# Side-chain changes in a minibinder against a Clostridium repressor

The target is the multidrug resistance operon repressor from Clostridium.

Target sequence: MENSKASVLIKLTNSIYRCTQMYVDKKLKKFNLTTGTYPYILVLKRREGINQNELSRELNVDKSLCSRTIKRLIGLNYIRMEENKEDIRAHKLYITNKAEDVMPKIVKIIQEWIHILVQGTDEQEIAISIEFLERVLKNGTIYREKYCERMKKIE

Starting minibinder: SSSRSAEMFYYVMMALLHGGILSSDQSRRLLRLAARFAKSSDEEEKERAFEEARRIVEEAEREFQ

The two are predicted to dock like this:
């Protein structure tokens, strides 16, 4: 019984993420951006000059996917790389003027979607949901930190 | 009140969606504030938690103006 409730929770959160992808990808199509790619631009605006390993950690994506996504965004002229000839993984990453121009539009799209998601909820549902979601994220964060510590010791 | 709870839920949803608007640190702080807001029976503590959460989100959003 507890396992079936946990399965429903995971299924619902996955479904909410897929709805997010459908909304966001449609709205960002004209910019050649997606739910999976726009966050790179926003993170780099906050942390200009970081390398791809730092970006991968911030976005919580594996290094291989991060590298491919960075190459794609460079090709779209949203990201530029400052070369470090001694270590390509130490290359510094920056946003371009093209990225600067679209950022307010990206943020507006995300804000609009979140307002849609929270429509019609009552205050009691919201209070309970906040407590529950905080606990779920805390559990996941603790586990991820332990996993990262384990991987460092193995290497 | 009820509008503060709805606004806090909006902030929580921003923290949960991996969008890059909030840093990882901002997201963690915001979720701790939301937990404090939800658990407290002290209206002044709830108000302080809400105002701090609002400040975090507003500062993050200004970065992209």
């Amino acid at each position: 019984m507890e396992n079936s409730k946990a399965s429903v929770l995971i299924k619902l959160t996955n479904s909410i993420y897929r709805c997010t992808q459908m909304y966001v990808d449609k709205k960002l199509k004209k910019f050649n951006l997606t739910t999976g790619t726009y966050p790179y631009i926003l993170v780099l605006k906050r942390r200009e000059g970081i390398n791809q390993n730092e970006l991968s950690r911030e976005l919580n994506v594996d290094k291989s996917l991060c590298s491919r996504t960075i190459k794609r965004l460079i090709g779209l002229n949203y990201i530029r790389m400052e070369e470090n000839k001694e270590d390509i993984r130490a290359h510094k990453l920056y946003i371009t003027n093209k990225a600067e121009d679209v950022m307010p539009k990206i943020v507006k799209i995300i804000q609009e979607w979140i307002h849609i998601l929270v429509q019609g909820t009552d205050e009691q549902e919201i209070a309970i949901s906040i407590e529950f979601l905080e606990r779920v994220l805390k559990n996941g964060t603790i586990y991820r930190e332990k996993y990262c510590e384990r991987m460092k010791k193995i290497e | 009140s009820s509008s503060r709870s709805a606004e806090m839920f909006y902030y929580v949803m921003m923290a949960l969606l991996h969008g890059g608007i909030l840093s990882s640190d901002q997201s963690r702080r915001l979720l701790r504030l939301a937990a404090r807001f939800a658990k407290s029976s002290d209206e002044e503590e709830k108000e302080r938690a809400f105002e701090e959460a609002r400040r975090i989100v507003e500062e993050a959003e200004r970065e992209f103006q």

All structures and effects on binding described here come from computation, and none has been measured in an experiment.

## Helix 1 and the end of helix 3

With F9Y and F64Y in place in binder helices 1 and 3, predicted binding stays level. Each change adds a hydroxyl to an aromatic ring, but neither this candidate nor the starting sequence can be placed reliably on the target, so there are no contacts to compare. The starting sequence remains the working design.

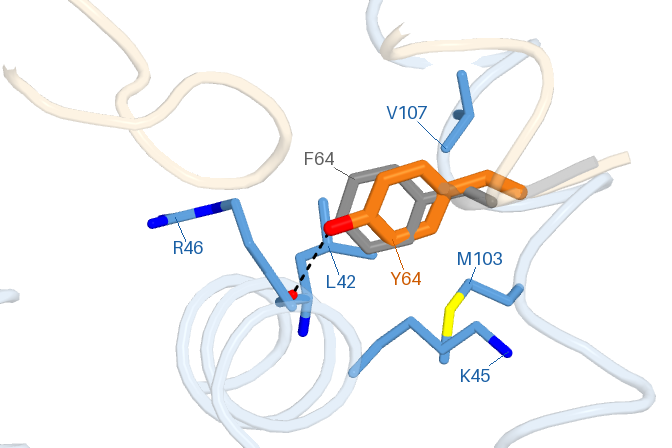
The F64Y change near target L42, K45, R46, M103 and V107, with the old side chain gray, the new one orange and target residues blue. The close-ups each come from a single predicted structure, whose polar contacts are dashed; the description keeps to bonds found in a majority of the models.

The modelled grip of the E61V variant on the target tightens. The binder now takes up a defined position, with V61 of helix 3 resting against target V107. A small hydrocarbon side chain plausibly suits this nonpolar neighbour better than a carboxylate, which is costly to remove from water. E61V enters the working design.

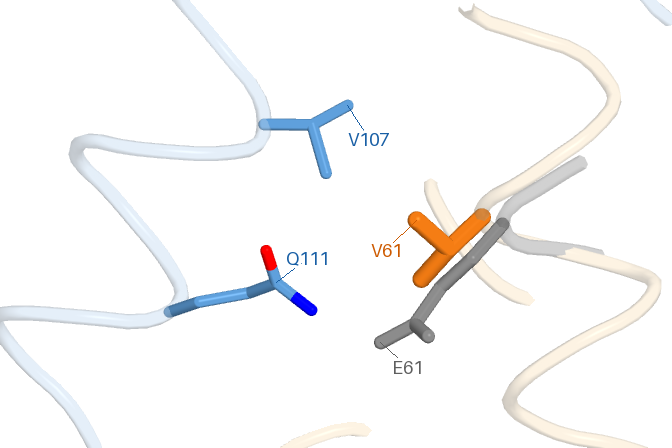
The E61V change beside target V107 and Q111.

Relative to the working design, Y10S in helix 1 is predicted to bind about the same. Binder Y10 hydrogen-bonds to target Q111 and lies against Q111, I114 and H115, whereas serine meets only V118. Binder M8, A35 and A38 also lose contacts around target I130 and E134, while binder K46 gains a salt bridge to target E123. That bridge may offset the losses. Y10 is retained.

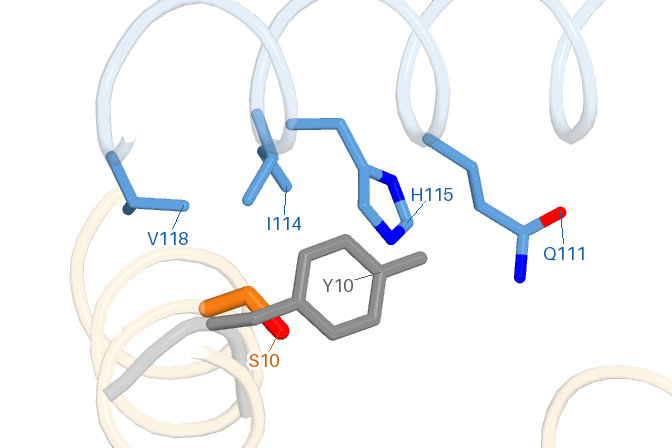
The Y10S change with target Q111, I114, H115 and V118.

## Helix 2 and its neighbours

Two changes are made to binder helix 2, S24P and A35L, and the predicted outcome is an improvement. S24 only grazes target E58 and R144, while proline sits against E58. At position 35, alanine's contact with target E134 gives way to leucine's with I130, a good nonpolar match. Binder K39 gains a salt bridge to target E131, although binder A38 leaves I130. Both changes are kept, and their contributions cannot be separated.

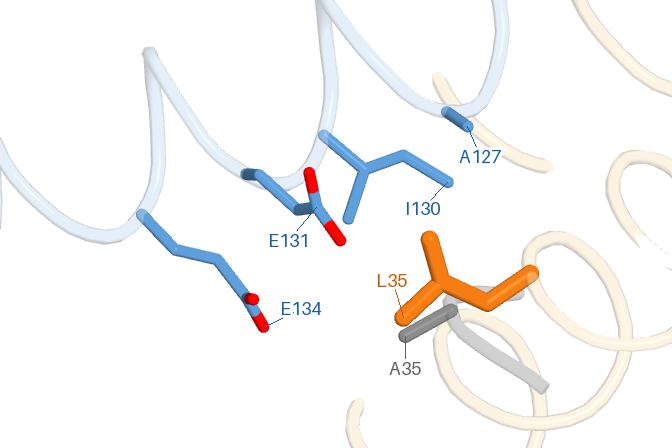
The A35L change with target A127, I130, E131 and E134.

With E63L in place in helix 3, computed binding rises. Glutamate scarcely reaches target K45 and R46 despite their opposite charge, but leucine lies against both. Lysine and arginine have long hydrocarbon stems, and covering these may be worth more than a distant attraction. The gain comes even though binder V61 loses contact with target Q111 and binder F64 with target R46. E63L is carried forward.

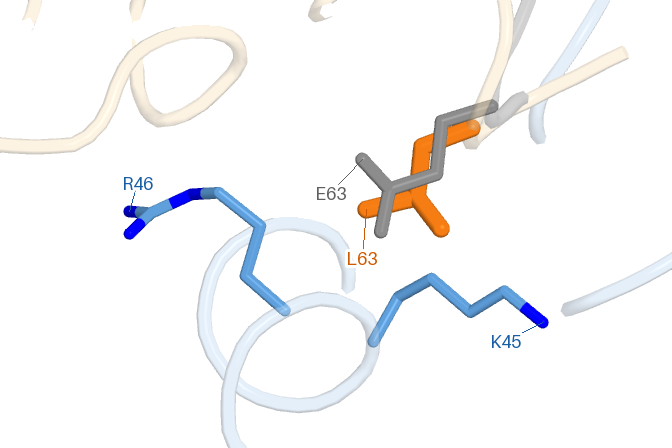
The E63L change beside target K45 and R46.

The predicted grip of the V61I variant neither tightens nor loosens. Isoleucine meets target V107 just as valine does, and a new hydrogen bond from binder S5 to the backbone of target E123 brings no evident benefit. Either branched nonpolar residue seems to serve here, and the working design keeps valine.

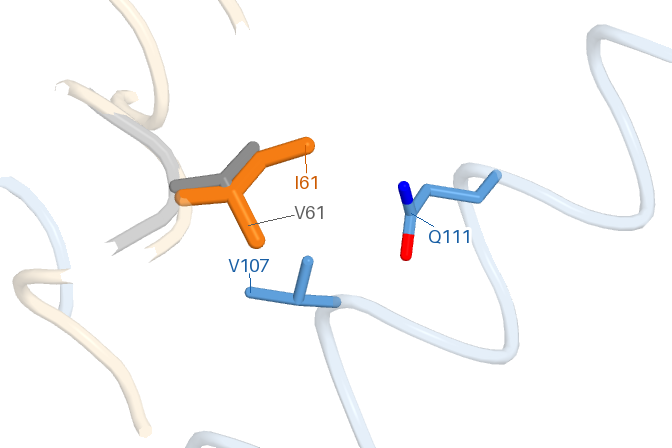
The V61I change beside target V107 and Q111.

Relative to the working design, the candidate with Y10N and L35G is expected to bind worse. Asparagine keeps only target I114 among the tyrosine's partners, and glycine gives up target I130 for a glancing approach to E134. Binder M13 leaves target V118 and the bridge from binder K39 to target E131 breaks, though binder S5 and L31 gain contacts. Since serine is tolerated at position 10, suspicion falls on glycine, which removes a nonpolar contact and tends to weaken helices, but this remains an inference. Neither change is kept.

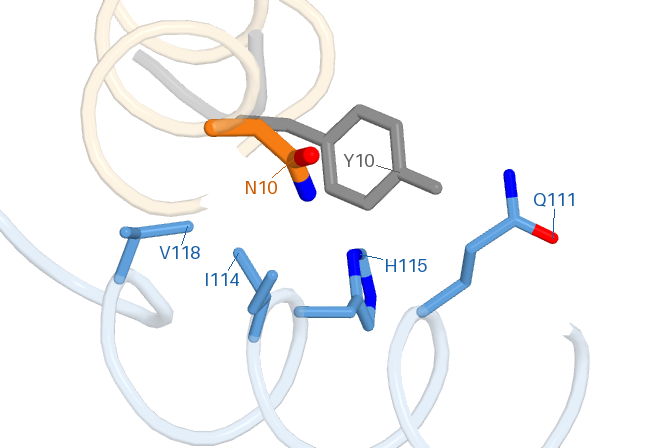
The Y10N change with target Q111, I114, H115 and V118.

Two changes are made to helix 3, K46Y and F64W, and the modelled outcome is a steep decline. The binder no longer has a dependable position on the target. In the working design, binder K46 pairs with target E123, and binder F64 nestles among target L42, K45, M103 and V107. Tyrosine cannot form the salt bridge, and tryptophan may be too large for the phenylalanine's site. Either or both could be responsible, and both are discarded.

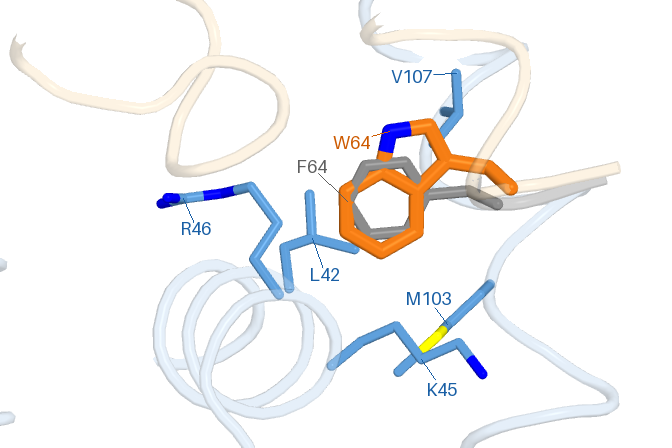
The F64W change among target L42, K45, R46, M103 and V107.

## The first loop and the flanking helices

With G19E in place in the loop after helix 1, predicted binding falls. Glycine lies at the fringe of target Y38, P39 and L42, while glutamate presses against P39. The added contact does not explain the loss, though a carboxylate without a charged partner may be unwelcome on this largely nonpolar surface. G19 stays.

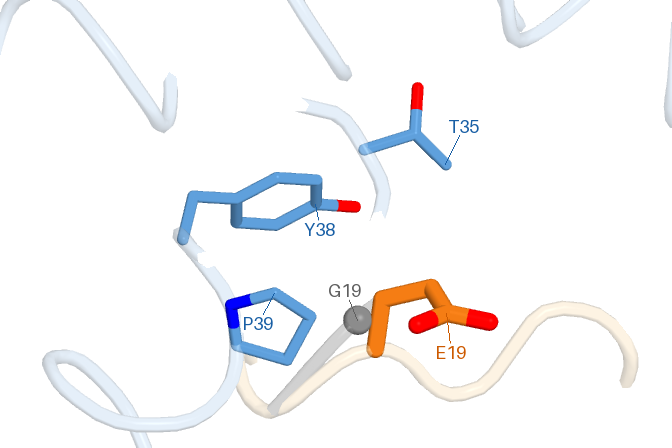
The G19E change near target T35, Y38 and P39.

The computed grip of the H18G variant tightens. Histidine at this loop position only brushes target Y38 and I110, and glycine is similarly marginal, though also near L42 and I114. The contacts say little about the gain. Removing the ring, or freeing the backbone, may let the loop settle more comfortably. H18G joins the working design.

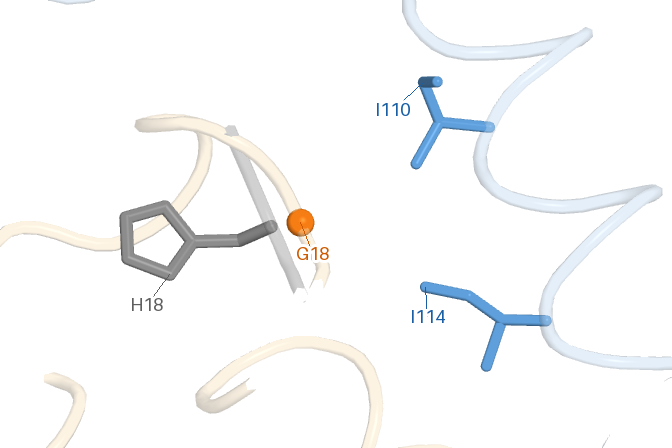
The H18G change near target I110 and I114.

Relative to the working design, the candidate with F9A and M13G in helix 1 is predicted to bind better. Alanine still reaches target V118, T121 and I126, as the phenylalanine does. Glycine gives up methionine's contact with target V118 and only skims I114. Meanwhile binder L35 gains target A127 and binder A38 gains target E123, while binder S5 and K39 lose some close contact with target E123 and E131, respectively. Less bulk may allow the helices to seat more closely, but neither change is tested alone. Both are adopted.

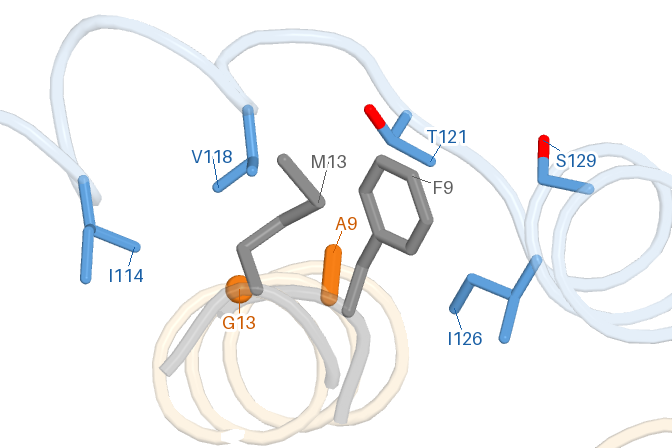
The F9A and M13G changes with target I114, V118, T121, I126 and S129.

Two changes are made to the binder, L35I and F64R, and the expected outcome is a decline. Leucine spans target A127, I130 and E131, whereas isoleucine reaches only I130. Arginine keeps the phenylalanine's neighbours and hydrogen-bonds to the backbone of target L42, but it brings a positive charge close to target R46. Binder M8 and A9 also lose contacts, while others appear at binder V12 and A38. Reduced coverage and charge repulsion are both plausible causes, and neither change is retained.

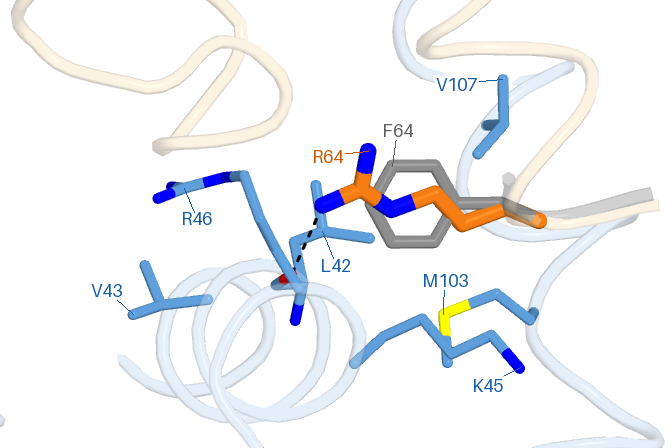
The F64R change among target L42, V43, K45, R46, M103 and V107.

With V12L in helix 1 and G20A in the loop, modelled binding falls. Leucine adds target I126 to valine's contact with I130. Alanine keeps the backbone hydrogen bond to target R46 and adds contact with target P39. However, binder M8 loses target I126 and binder A9 loses target T121, which suggests that added bulk at one or both sites shifts helix 1. The working design is unchanged.

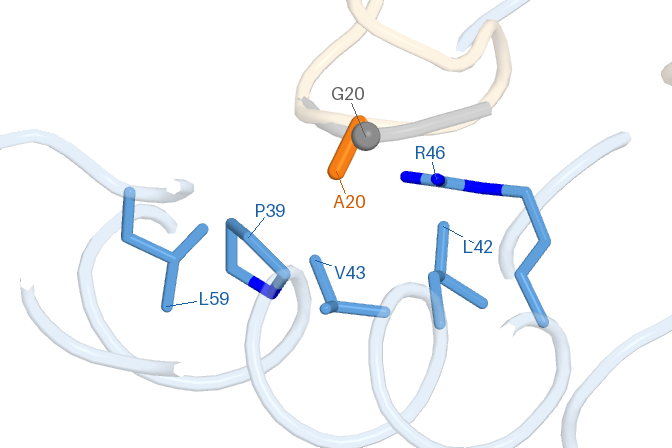
The G20A change near target P39, L42, V43, R46 and L59.

## Around target R46 and P39

The predicted grip of the L63M variant neither tightens nor loosens. Leucine covers target K45 and R46, while methionine covers only K45, leaving binder F64 to take up R46. Binder A38 loses target A127. Either nonpolar side chain appears adequate beside the basic pair, and L63 is retained.

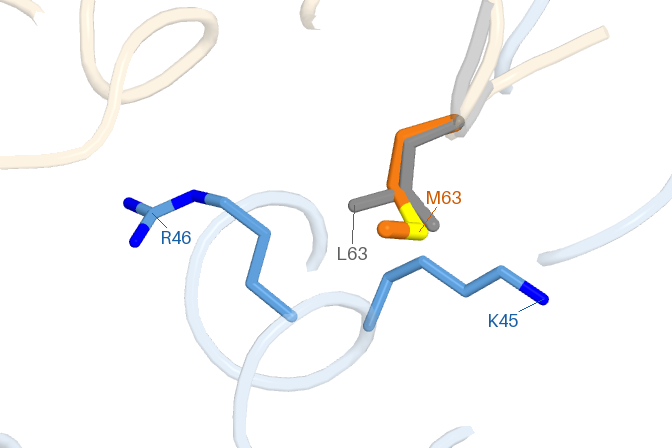
The L63M change beside target K45 and R46.

Relative to the working design, S23Y in the loop is computed to bind worse. Serine rests against target R46. Tyrosine keeps that contact, extends to target R47 and hydrogen-bonds to the R46 backbone, and binder F64 also reaches R46. These additions do not account for the decline. Serine may simply be better suited to capping the start of helix 2, and it stays.

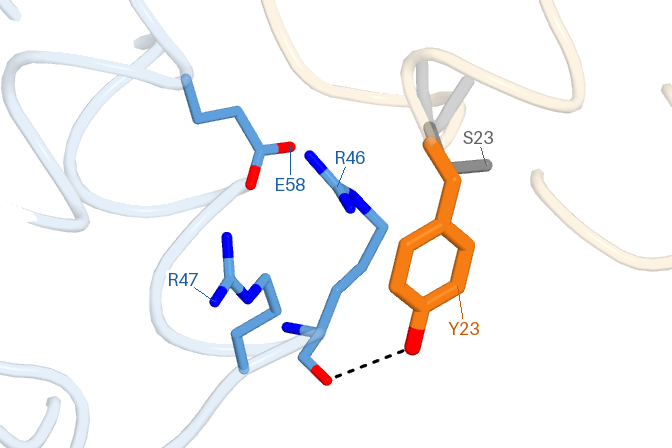
The S23Y change near target R46, R47 and E58.

A change is made to the same loop, L22E, and the predicted outcome is a sharp decline. Leucine has only a faint contact with target R46, yet with glutamate the binder cannot be positioned with any certainty, despite the prospect of pairing opposite charges. L22 may support the binder's own nonpolar core or the shape of the loop. The change is dropped.

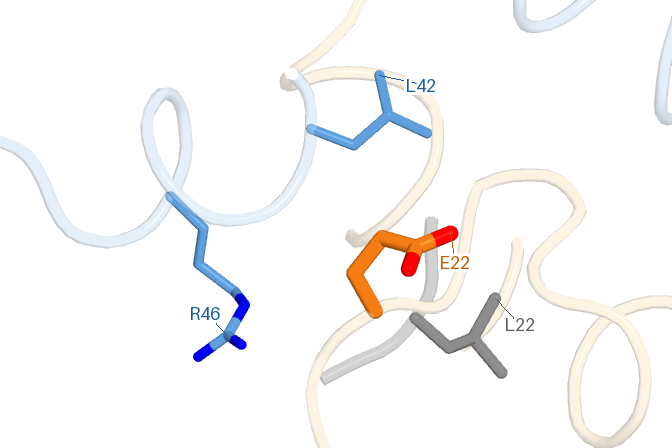
The L22E change near target L42 and R46.

With G19R in place, expected binding stays level. Where glycine only approaches target Y38, P39 and L42, arginine lies against P39 and hydrogen-bonds to the backbone of target L59. Glutamate also touches P39 but fares worse, so the charge or hydrogen bonding of the side chain seems to matter more than the room it needs. Glycine is retained.

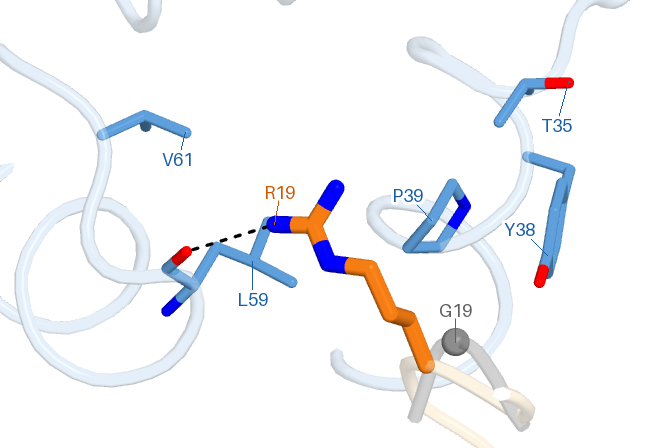
The G19R change near target T35, Y38, P39, L59 and V61.

## The resulting interface

The best design carries F9A, M13G, H18G, S24P, A35L, E61V and E63L. It is predicted to bind far better than the starting sequence, and its interface is modelled with confidence.

Final minibinder: SSSRSAEMAYYVGMALLGGGILSPDQSRRLLRLALRFAKSSDEEEKERAFEEARRIVEEAVRLFQ

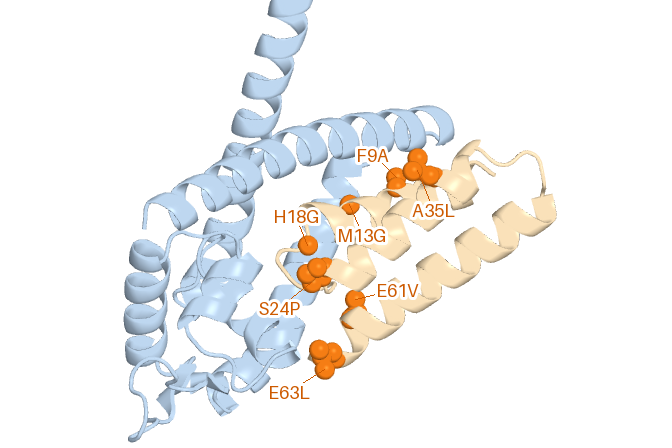
The whole final complex, with the target pale blue, the binder pale orange and the side chains that differ from the start shown as orange spheres.

The predictions favor nonpolar side chains at the end of binder helix 3. Valine or isoleucine at 61 meets target V107, and leucine or methionine at 63 lies against target K45. Both outperform glutamate. Phenylalanine at 64 occupies the site formed by target L42, K45, M103 and V107, and candidates with tryptophan or arginine there fare worse, although each also carries a second change.

Along the target surface from I114 to E131, the predictions favor small residues at binder positions 9 and 13, taken as a pair, and leucine at 35 against target A127, I130 and E131. Binder M8, V12, M14, L17 and L31 supply further nonpolar contacts. Salt bridges join binder K39 to target E131 and binder K46 to target E123, though their separate value is untested. Binder Y10 engages target Q111, but serine in its place carries little predicted cost.

In and just after the binder's loop, the predictions favor glycine at 18, glycine or arginine at 19, leucine at 22 and serine at 23, with G20 hydrogen-bonding to target R46 and P24 against target E58. They argue against glutamate at 19 and especially at 22, against tyrosine at 23, and against enlarging positions 12 and 20 together. On this target, extra contacts from a larger side chain often bring no predicted gain.